Nanobody designs against bacterial structural protein P5

The starting design is a 120-residue nanobody (VHH) that sets all three of its CDR loops against a mostly helical surface of its target, the bacterial structural protein P5. None of the binders described here has been made or assayed, and all structures and effects on binding are predictions.

Target sequence (possibly a single domain of P5): MAIPRGIRNNNPGNIRHGDKWKGLAPTQGDPDFCTFATPEYGIRAMAVLLLNYQRKQGLKTVRQIISRWAPPTENNTEAYIRHVAERLGVGPDDPIVVADVLPTLVACIIRHENGQHPYDTATIGRGVGMAVERA

Starting nanobody: EVQLVESGGGLVQPGGSLTLSCAASGFTFSVFLMAWYRQAPGKKRELVAGVFSRGRTHYMDSVKGRFTISRDNAKNSVYLQMNSLRAEDTAVYYCAAGFSLLFTETEGYWGQGTLVTVSS

A model of the two together, with the target as the first chain:
């Protein structure tokens, strides 16, 4: 069974080339997506992007954040948005504080992007922890 | 090694109060959702209350106004203050750490549980 592209790349958010990220692997074998040296650095990059959606781009809601992360398809995006909102105990259009809910957002995005979530809680926590450190 | 250790369960009369505590170790406590779940005999485990890393809370409807969840990130601890207890609150209460309000037993960390019995 093929390992999802994001999992192979230690880049479970499928972050595209462009920015300089901490923890990029020395070899970048995927033409579209970054390869990180460890899953924690890929998760950190997801968390940093999510924080920046709110801090720099002013996004406030689950709908806005998920729509920015994943380009919509007809039915999948709305169901995905409702699923994330349910996990957070909010409506899709309610304001949220991203820093309050980072592990939830990261885990939901990983499962959506890769069809699975292979990381234990400690790996998620270390990656998110590196992103929130002295923001 | 991750540990979640509950305490404070016991027998209490209807209308009484209890405080449950959970001491956490072995993970980055301050970034996770912490929650209390309960399971009554013959029933499915259900979320009672959750508290996000910066203090936003969520409660099931039947406990709103009676129960208060709180966390102390400096002590890696989470608490459930239970007031105005009713017979239907009788259950094993579990401390949990995870990604969301609705996570499975395999998606997070779980304590061993502490029994709360509300009986005359």
């Amino acid at each position: 069974m093929a390992i999802p592209r994001g999992i192979r790349n230690n880049n479970p958010g499928n972050i595209r080339h462009g920015d300089k990220w901490k923890g990029l692997a020395p070899t970048q074998g995927d033409p579209d997506f970054c390869t990180f040296a460890t899953p924690e650095y890929g998760i950190r990059a997801m968390a940093v992007l999510l924080l920046n959606y709110q801090r720099k781009q002013g996004l406030k809601t689950v709908r806005q954040i998920i729509s920015r992360w994943a380009p919509p398809t007809e039915n999948n995006t709305e169901a995905y948005i409702r699923h994330v909102a349910e996990r957070l105990g909010v409506g899709p259009d309610d304001p949220i504080v991203v820093a309050d809910v980072l592990p939830t957002l990261v885990a939901c995005i990983i499962r959506h992007e890769n069809g699975q979530h292979p990381y234990d809680t400690a790996t998620i926590g270390r990656g998110v922890g590196m992103a929130v450190e002295r923001a | 090694e991750v540990q979640l250790v509950e305490s404070g369960g016991g027998l209490v009369q209807p209308g009484g109060s209890l405080t449950l505590s959970c001491a956490a170790s072995g993970f980055t406590f301050s970034v996770f959702l912490m929650a209390w779940y309960r399971q009554a005999p013959g029933k499915k485990r259900e979320l009672v209350a959750g508290v996000f890393s910066r203090g936003r809370t969520h409660y099931m409807d039947s406990v709103k106004g009676r129960f208060t969840i709180s966390r102390d990130n400096a002590k890696n601890s989470v608490y459930l203050q239970m007031n105005s207890l009713r017979a239907e609150d009788t259950a094993v209460y579990y401390c949990a750490a995870g990604f969301s309000l609705l996570f499975t037993e395999t998606e997070g960390y779980w304590g061993q549980g502490t029994l709360v019995t509300v009986s005359s």

Numbering runs sequentially along each chain and follows no antibody scheme. In CDR1, V31 and F32 cover a patch formed by target P103, T121, G125 and V128. In CDR2, F52, S53, R54 and R56 gather around target D100. In CDR3, F99 lies against target A107, H117, T121 and I124, while S100, L101 and L102 hydrogen-bond to target R87. Further along that loop, E107 pairs with target R111, and Y109 meets target T121 and A122. Each design is built from, and compared with, the parent sequence, meaning the best design up to that point.

Design 1. F52K in CDR2 gives a far poorer predicted binder. The phenylalanine rests against target L88, D100 and V101, whereas with lysine the nanobody cannot be placed on the target reliably. There are no new contacts to interpret, but a charged group may be costly to bury beside leucine and valine. The starting design remains the parent sequence.

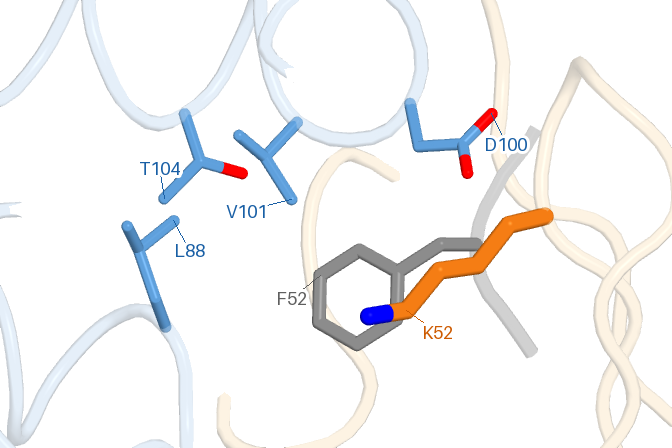
F52K is shown with the old side chain in gray, the new one in orange, and target L88, D100, V101 and T104 in blue. Here and below, any dashes link polar atoms that lie close in one sampled model; the discussion ignores those that don't recur across predictions.

Design 2. With S100D in CDR3, predicted affinity increases. The serine touches target R87 and hydrogen-bonds to it. Aspartate forms a salt bridge with that arginine and also reaches target T104. Elsewhere, binder S53 gains a hydrogen bond to the backbone of target A99, and binder L102 loses its backbone bond to target R87. Pairing a negative charge with the arginine is the likely source of the gain. S100D is carried forward, so both chains now have a D100.

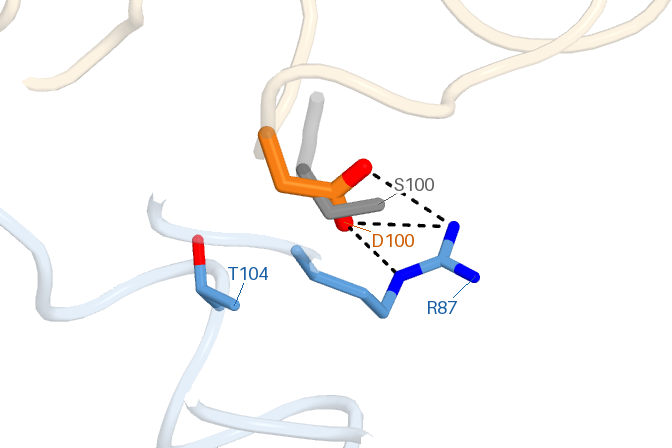
The S100D replacement is shown with target R87 and T104.

Design 3. F99G in CDR3 is expected to hurt badly. The ring contacts target P103, A107, T121 and I124, and glycine retains only the backbone hydrogen bond to target T104. New contacts from binder F32 to target P103 and from binder Y109 to target A122 do not compensate. Removing the ring probably uncovers a largely nonpolar patch and may also loosen the loop, and the parent sequence keeps F99.

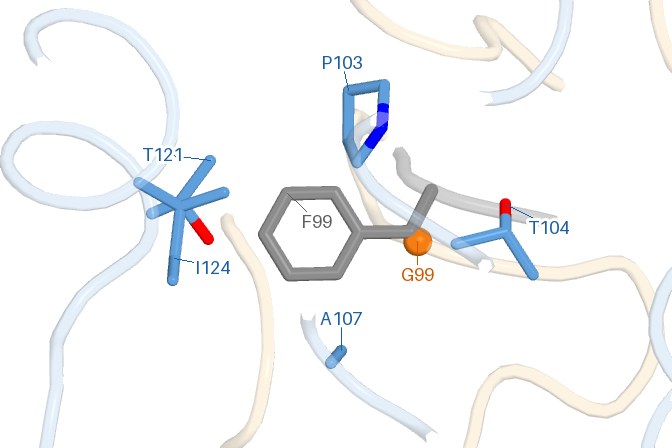
F99G appears alongside target P103, T104, A107, T121 and I124.

Design 4. V31W in CDR1 is predicted to be strongly deleterious. Valine sits against target P103 and V128, while tryptophan touches target G129 instead. Binder F32 also loses contact with target G125, binder F52 loses target D100, and binder S53 loses its bond to target A99. The spread of these losses suggests that the large indole displaces both CDR1 and CDR2. The replacement is dropped.

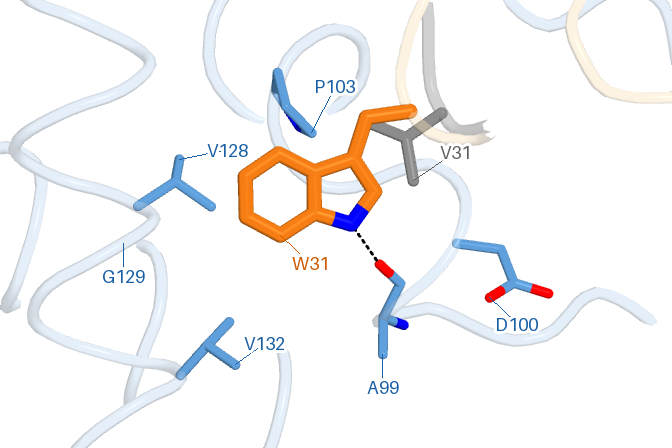
V31W is shown near target P103, V128 and G129, with the old binder laid onto the new pose.

Design 5. L101I in CDR3 is expected to enhance affinity. Both residues make a backbone-to-backbone hydrogen bond with target R87, but isoleucine also nestles against that arginine. Binder D100 meanwhile loses its contact with target T104. Isoleucine branches closer to the backbone than leucine does, which may bring its bulk nearer the arginine and steady the loop. L101I joins S100D in the parent sequence.

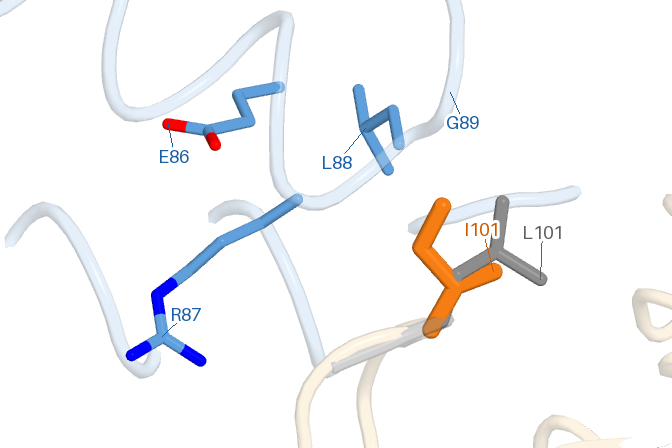
L101I is drawn beside target E86, R87, L88 and G89.

Design 6. V31L makes a poorer predicted binder. Leucine keeps the valine's contact with target V128 but not with target P103, and binder F32 again comes away from target G125. Together with the tryptophan result, this suggests a tight site where the penalty grows with side-chain size. V31 stays.

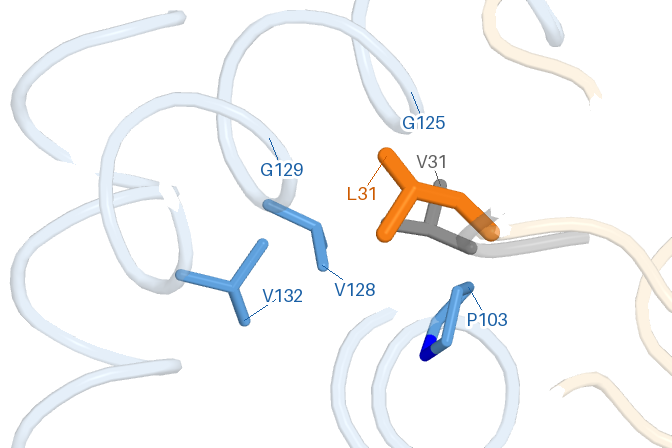
V31L is shown among target P103, G125, V128, G129 and V132.

Design 7. With L102E in CDR3, predicted affinity decreases sharply. The leucine lies along target E86 and R87. Glutamate stays in contact with the arginine and forms a salt bridge to it, but also brings its negative charge close to target E86. Repulsion and the loss of a nonpolar side chain probably outweigh both that bridge and a new bond from the backbone of binder E107 to target T121. The leucine is retained.

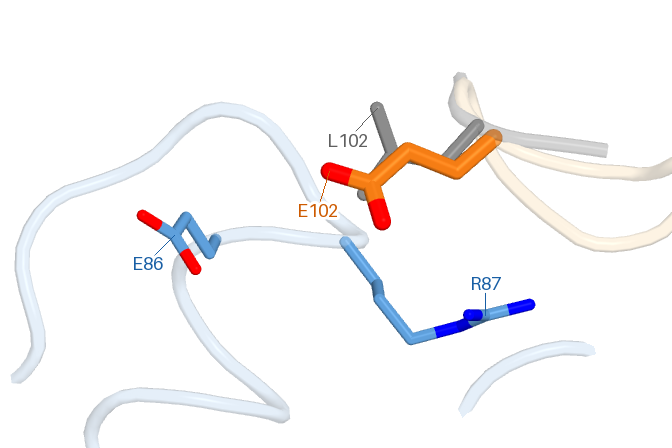
L102E appears next to target E86 and R87.

Design 8. R54Y in CDR2 is predicted to be neutral. Like arginine, tyrosine leans on target D100 and hydrogen-bonds to it through the backbone, and it also touches target A99. Nearby, binder S53 rearranges its contacts with target D100 and loses its bond to target A99. Binder D100 regains target T104, while binder V31 loses target P103. Position 54 does not appear to need a positive charge, but with no clear gain the parent sequence is unchanged.

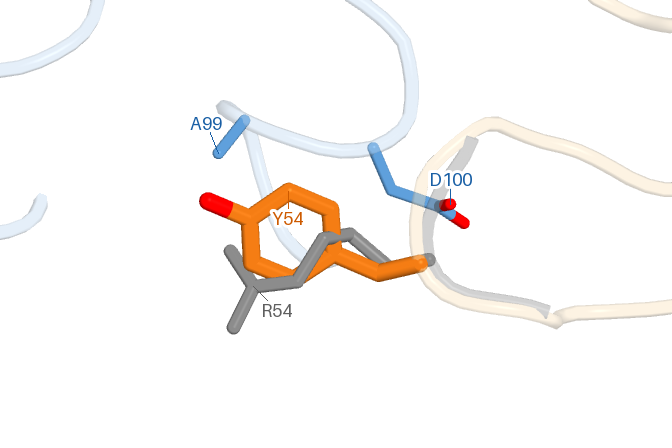
R54Y is drawn with target A99 and D100.

Design 9. R54S is expected to reduce affinity. Serine keeps the backbone bond to target D100 and adds a side-chain hydrogen bond, but it no longer covers that residue as arginine does. Binder F52 loses target L88 and V101, and binder V31 loses target P103, although CDR3 gains polar links to target T104 and R87. Since tyrosine is tolerated, side-chain bulk at position 54 may be what keeps CDR2 seated. R54 stays.

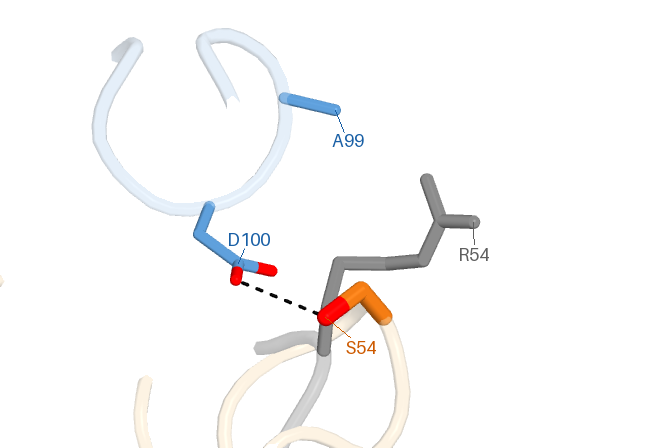
R54S is shown beside target A99 and D100.

Design 10. R56Y in CDR2 yields a much poorer predicted binder. Arginine forms a salt bridge with target D100 and a hydrogen bond to the backbone of target L88. Tyrosine instead bonds to the backbone of target G89 and touches target V90, and binder S53 loses its backbone bond to target D100. The likely cost is that the target aspartate loses its charged partner. The replacement is not kept.

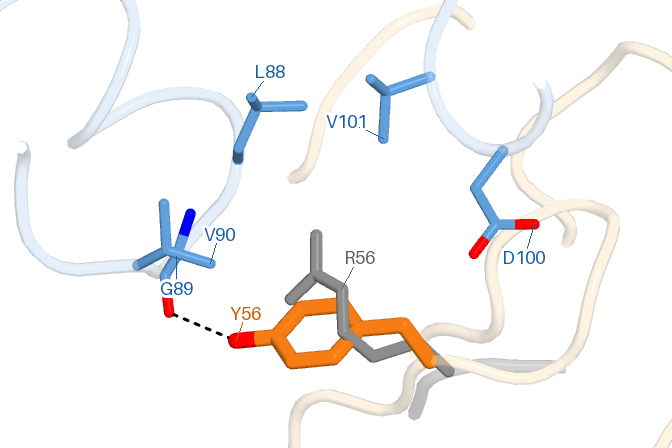
R56Y appears with target L88, G89, V90, D100 and V101.

Design 11. F52S leaves predicted affinity about the same. The ring's contacts with target L88, D100 and V101 disappear, serine makes no lasting contact, and the pose shifts. Binder R54 gains a salt bridge with target D100, and binder V31 and F99 reach target G125. In exchange, binder V31 leaves target P103 and V128, and binder F32 leaves target G125. This resettling may offset the missing ring, so the lysine result probably reflects more than the loss of phenylalanine. The parent sequence keeps F52.

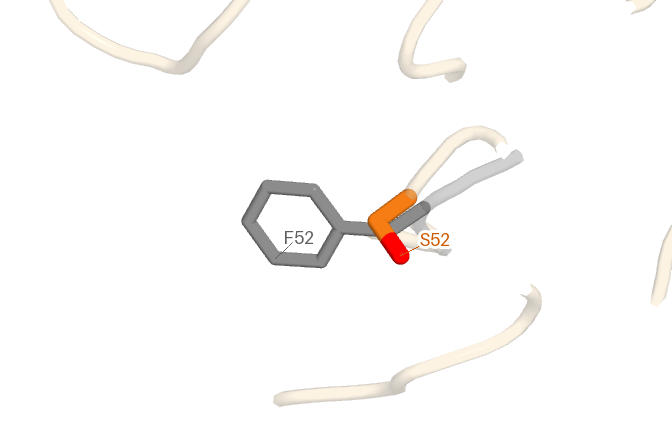
F52S is shown with the old binder laid onto the new pose and no target residue close enough to draw.

Design 12. F52W is expected to hurt. Tryptophan touches target L88, D100 and V101 just as phenylalanine does, while binder S53 trades its bond to the backbone of target A99 for one to target D100. The larger ring may strain the loop, but these similar contacts do not clearly explain the result. The replacement is dropped.

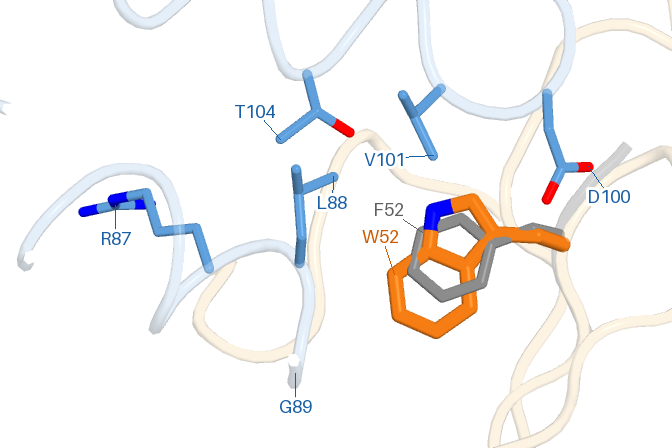
F52W is drawn among target R87, L88, G89, D100, V101 and T104.

Design 13. S53E in CDR2 is predicted to be highly deleterious. The serine hydroxyl bonds to the backbone of target A99 and D100, and the serine's own backbone also bonds to that aspartate. With glutamate, no dependable model of the complex emerges. A longer side chain probably cannot fit so near the target backbone, and its charge may be repelled by target D100. S53 stays.

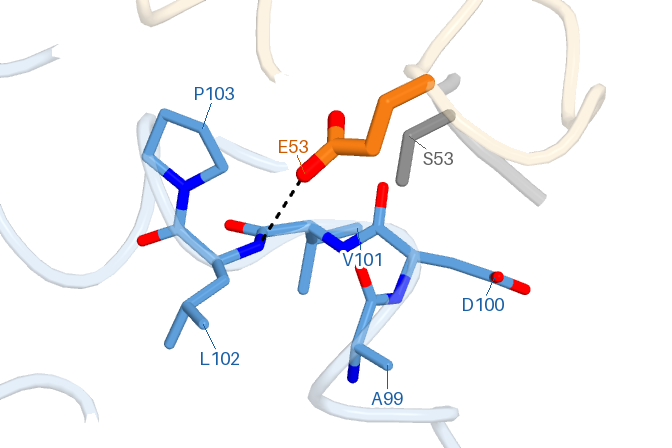
S53E is shown against the target stretch from A99 to P103.

Design 14. L33Y in CDR1 gives a better predicted binder. Neither leucine nor tyrosine makes sustained contact with the target. The differences lie elsewhere: binder D100 now touches and hydrogen-bonds to target T104, the backbone of binder E107 bonds to target T121, and binder V31 loses target P103. Tyrosine may act indirectly by supporting the position of CDR3, though the contacts do not establish this. L33Y joins S100D and L101I in the parent sequence.

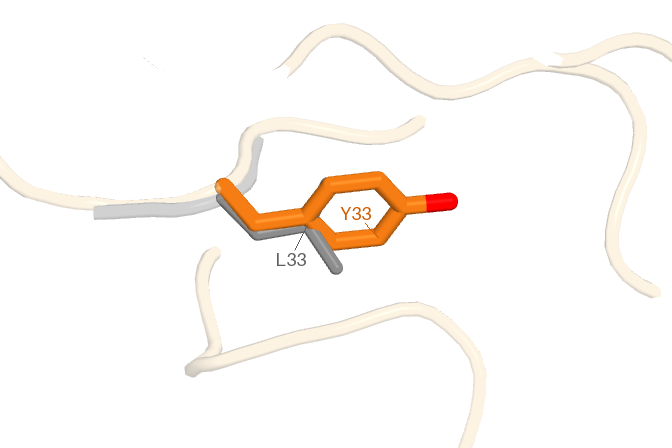
L33Y is shown with no target residue near enough to be drawn.

Design 15. L102R is expected to reduce affinity greatly. Arginine gives up the leucine's close fit against target E86 and R87, bonding to the backbone of target E86 and touching target G89 instead. Binder F52 loses target L88 and V101, and the contact with target G125 passes from binder F32 to V31. Both charges fare badly at position 102, which suggests that an uncharged side chain best suits a spot beside adjacent acidic and basic residues. The leucine is retained.

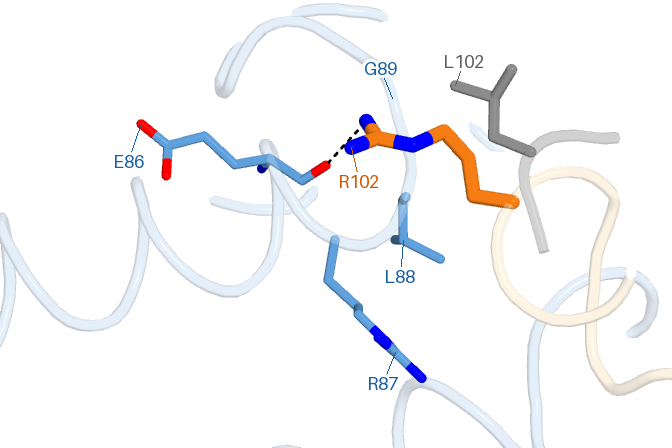
L102R is shown near target E86, R87, L88 and G89, with the old binder laid onto the new pose.

Design 16. With S53Y, predicted affinity decreases steeply. Tyrosine still bonds to the backbone of target A99 and presses against target A99, D100 and P103, but the serine's hydrogen bonds to target D100 are gone. That aspartate also loses its contact with binder F52, its backbone bond from binder R54 and its salt bridge with binder R56, although binder R54 forms a bridge in its place. The ring appears too large for the arrangement CDR2 adopts here, and the parent sequence is unchanged.

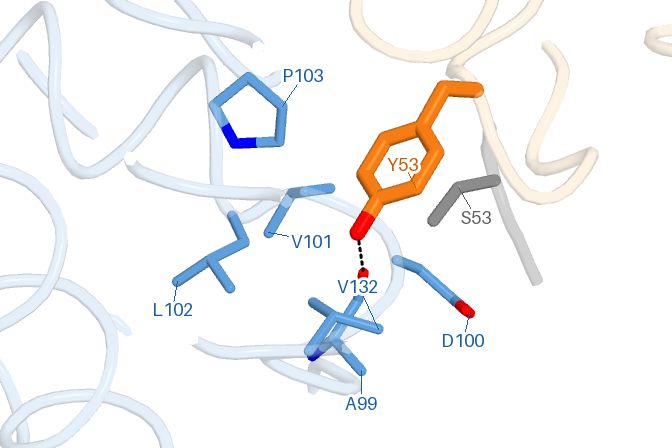
S53Y appears with the target stretch from A99 to P103 and target V132.

The best design overall is design 14, which carries L33Y, S100D and L101I. It is a far better predicted binder than the starting design, and its interface is modelled with confidence.

Final nanobody: EVQLVESGGGLVQPGGSLTLSCAASGFTFSVFYMAWYRQAPGKKRELVAGVFSRGRTHYMDSVKGRFTISRDNAKNSVYLQMNSLRAEDTAVYYCAAGFDILFTETEGYWGQGTLVTVSS

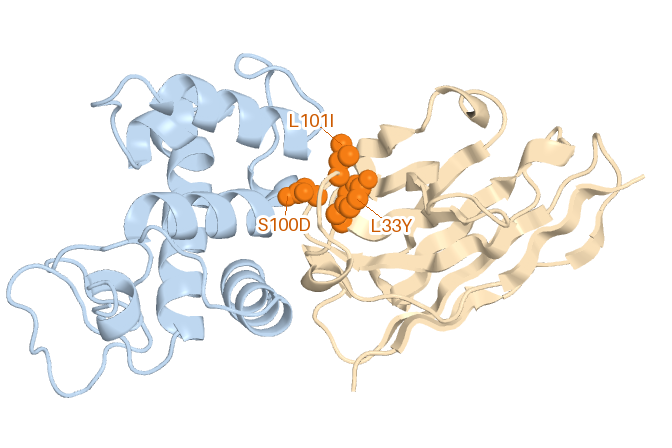
The whole final complex is shown with the target in pale blue, the binder in pale orange, and the side chains changed by L33Y, S100D and L101I as orange spheres.

The predictions favor a binder that gives target D100 and R87 oppositely charged partners and covers the largely nonpolar patch around target P103, A107 and I124. Around target D100, they favor a small hydrogen-bonding serine at binder position 53, a large side chain such as arginine or tyrosine at 54, and arginine at 56. Around target R87, they favor aspartate at binder position 100, isoleucine at 101 and an uncharged leucine at 102. The nonpolar patch is best served by the ring of binder F99, with a compact V31 against target V128 nearby. Tyrosine at binder position 33 is predicted to be beneficial without direct contact, and position 52 accepts phenylalanine or, in a shifted pose, serine.

The binder replacements expected to hurt are larger side chains at 31 or 53, lysine or tryptophan at 52, serine at 54, tyrosine at 56, glycine at 99, and either charge at 102. Several of these form a new hydrogen bond or salt bridge and still lower predicted affinity, so a new contact has to be weighed against the ones it disturbs.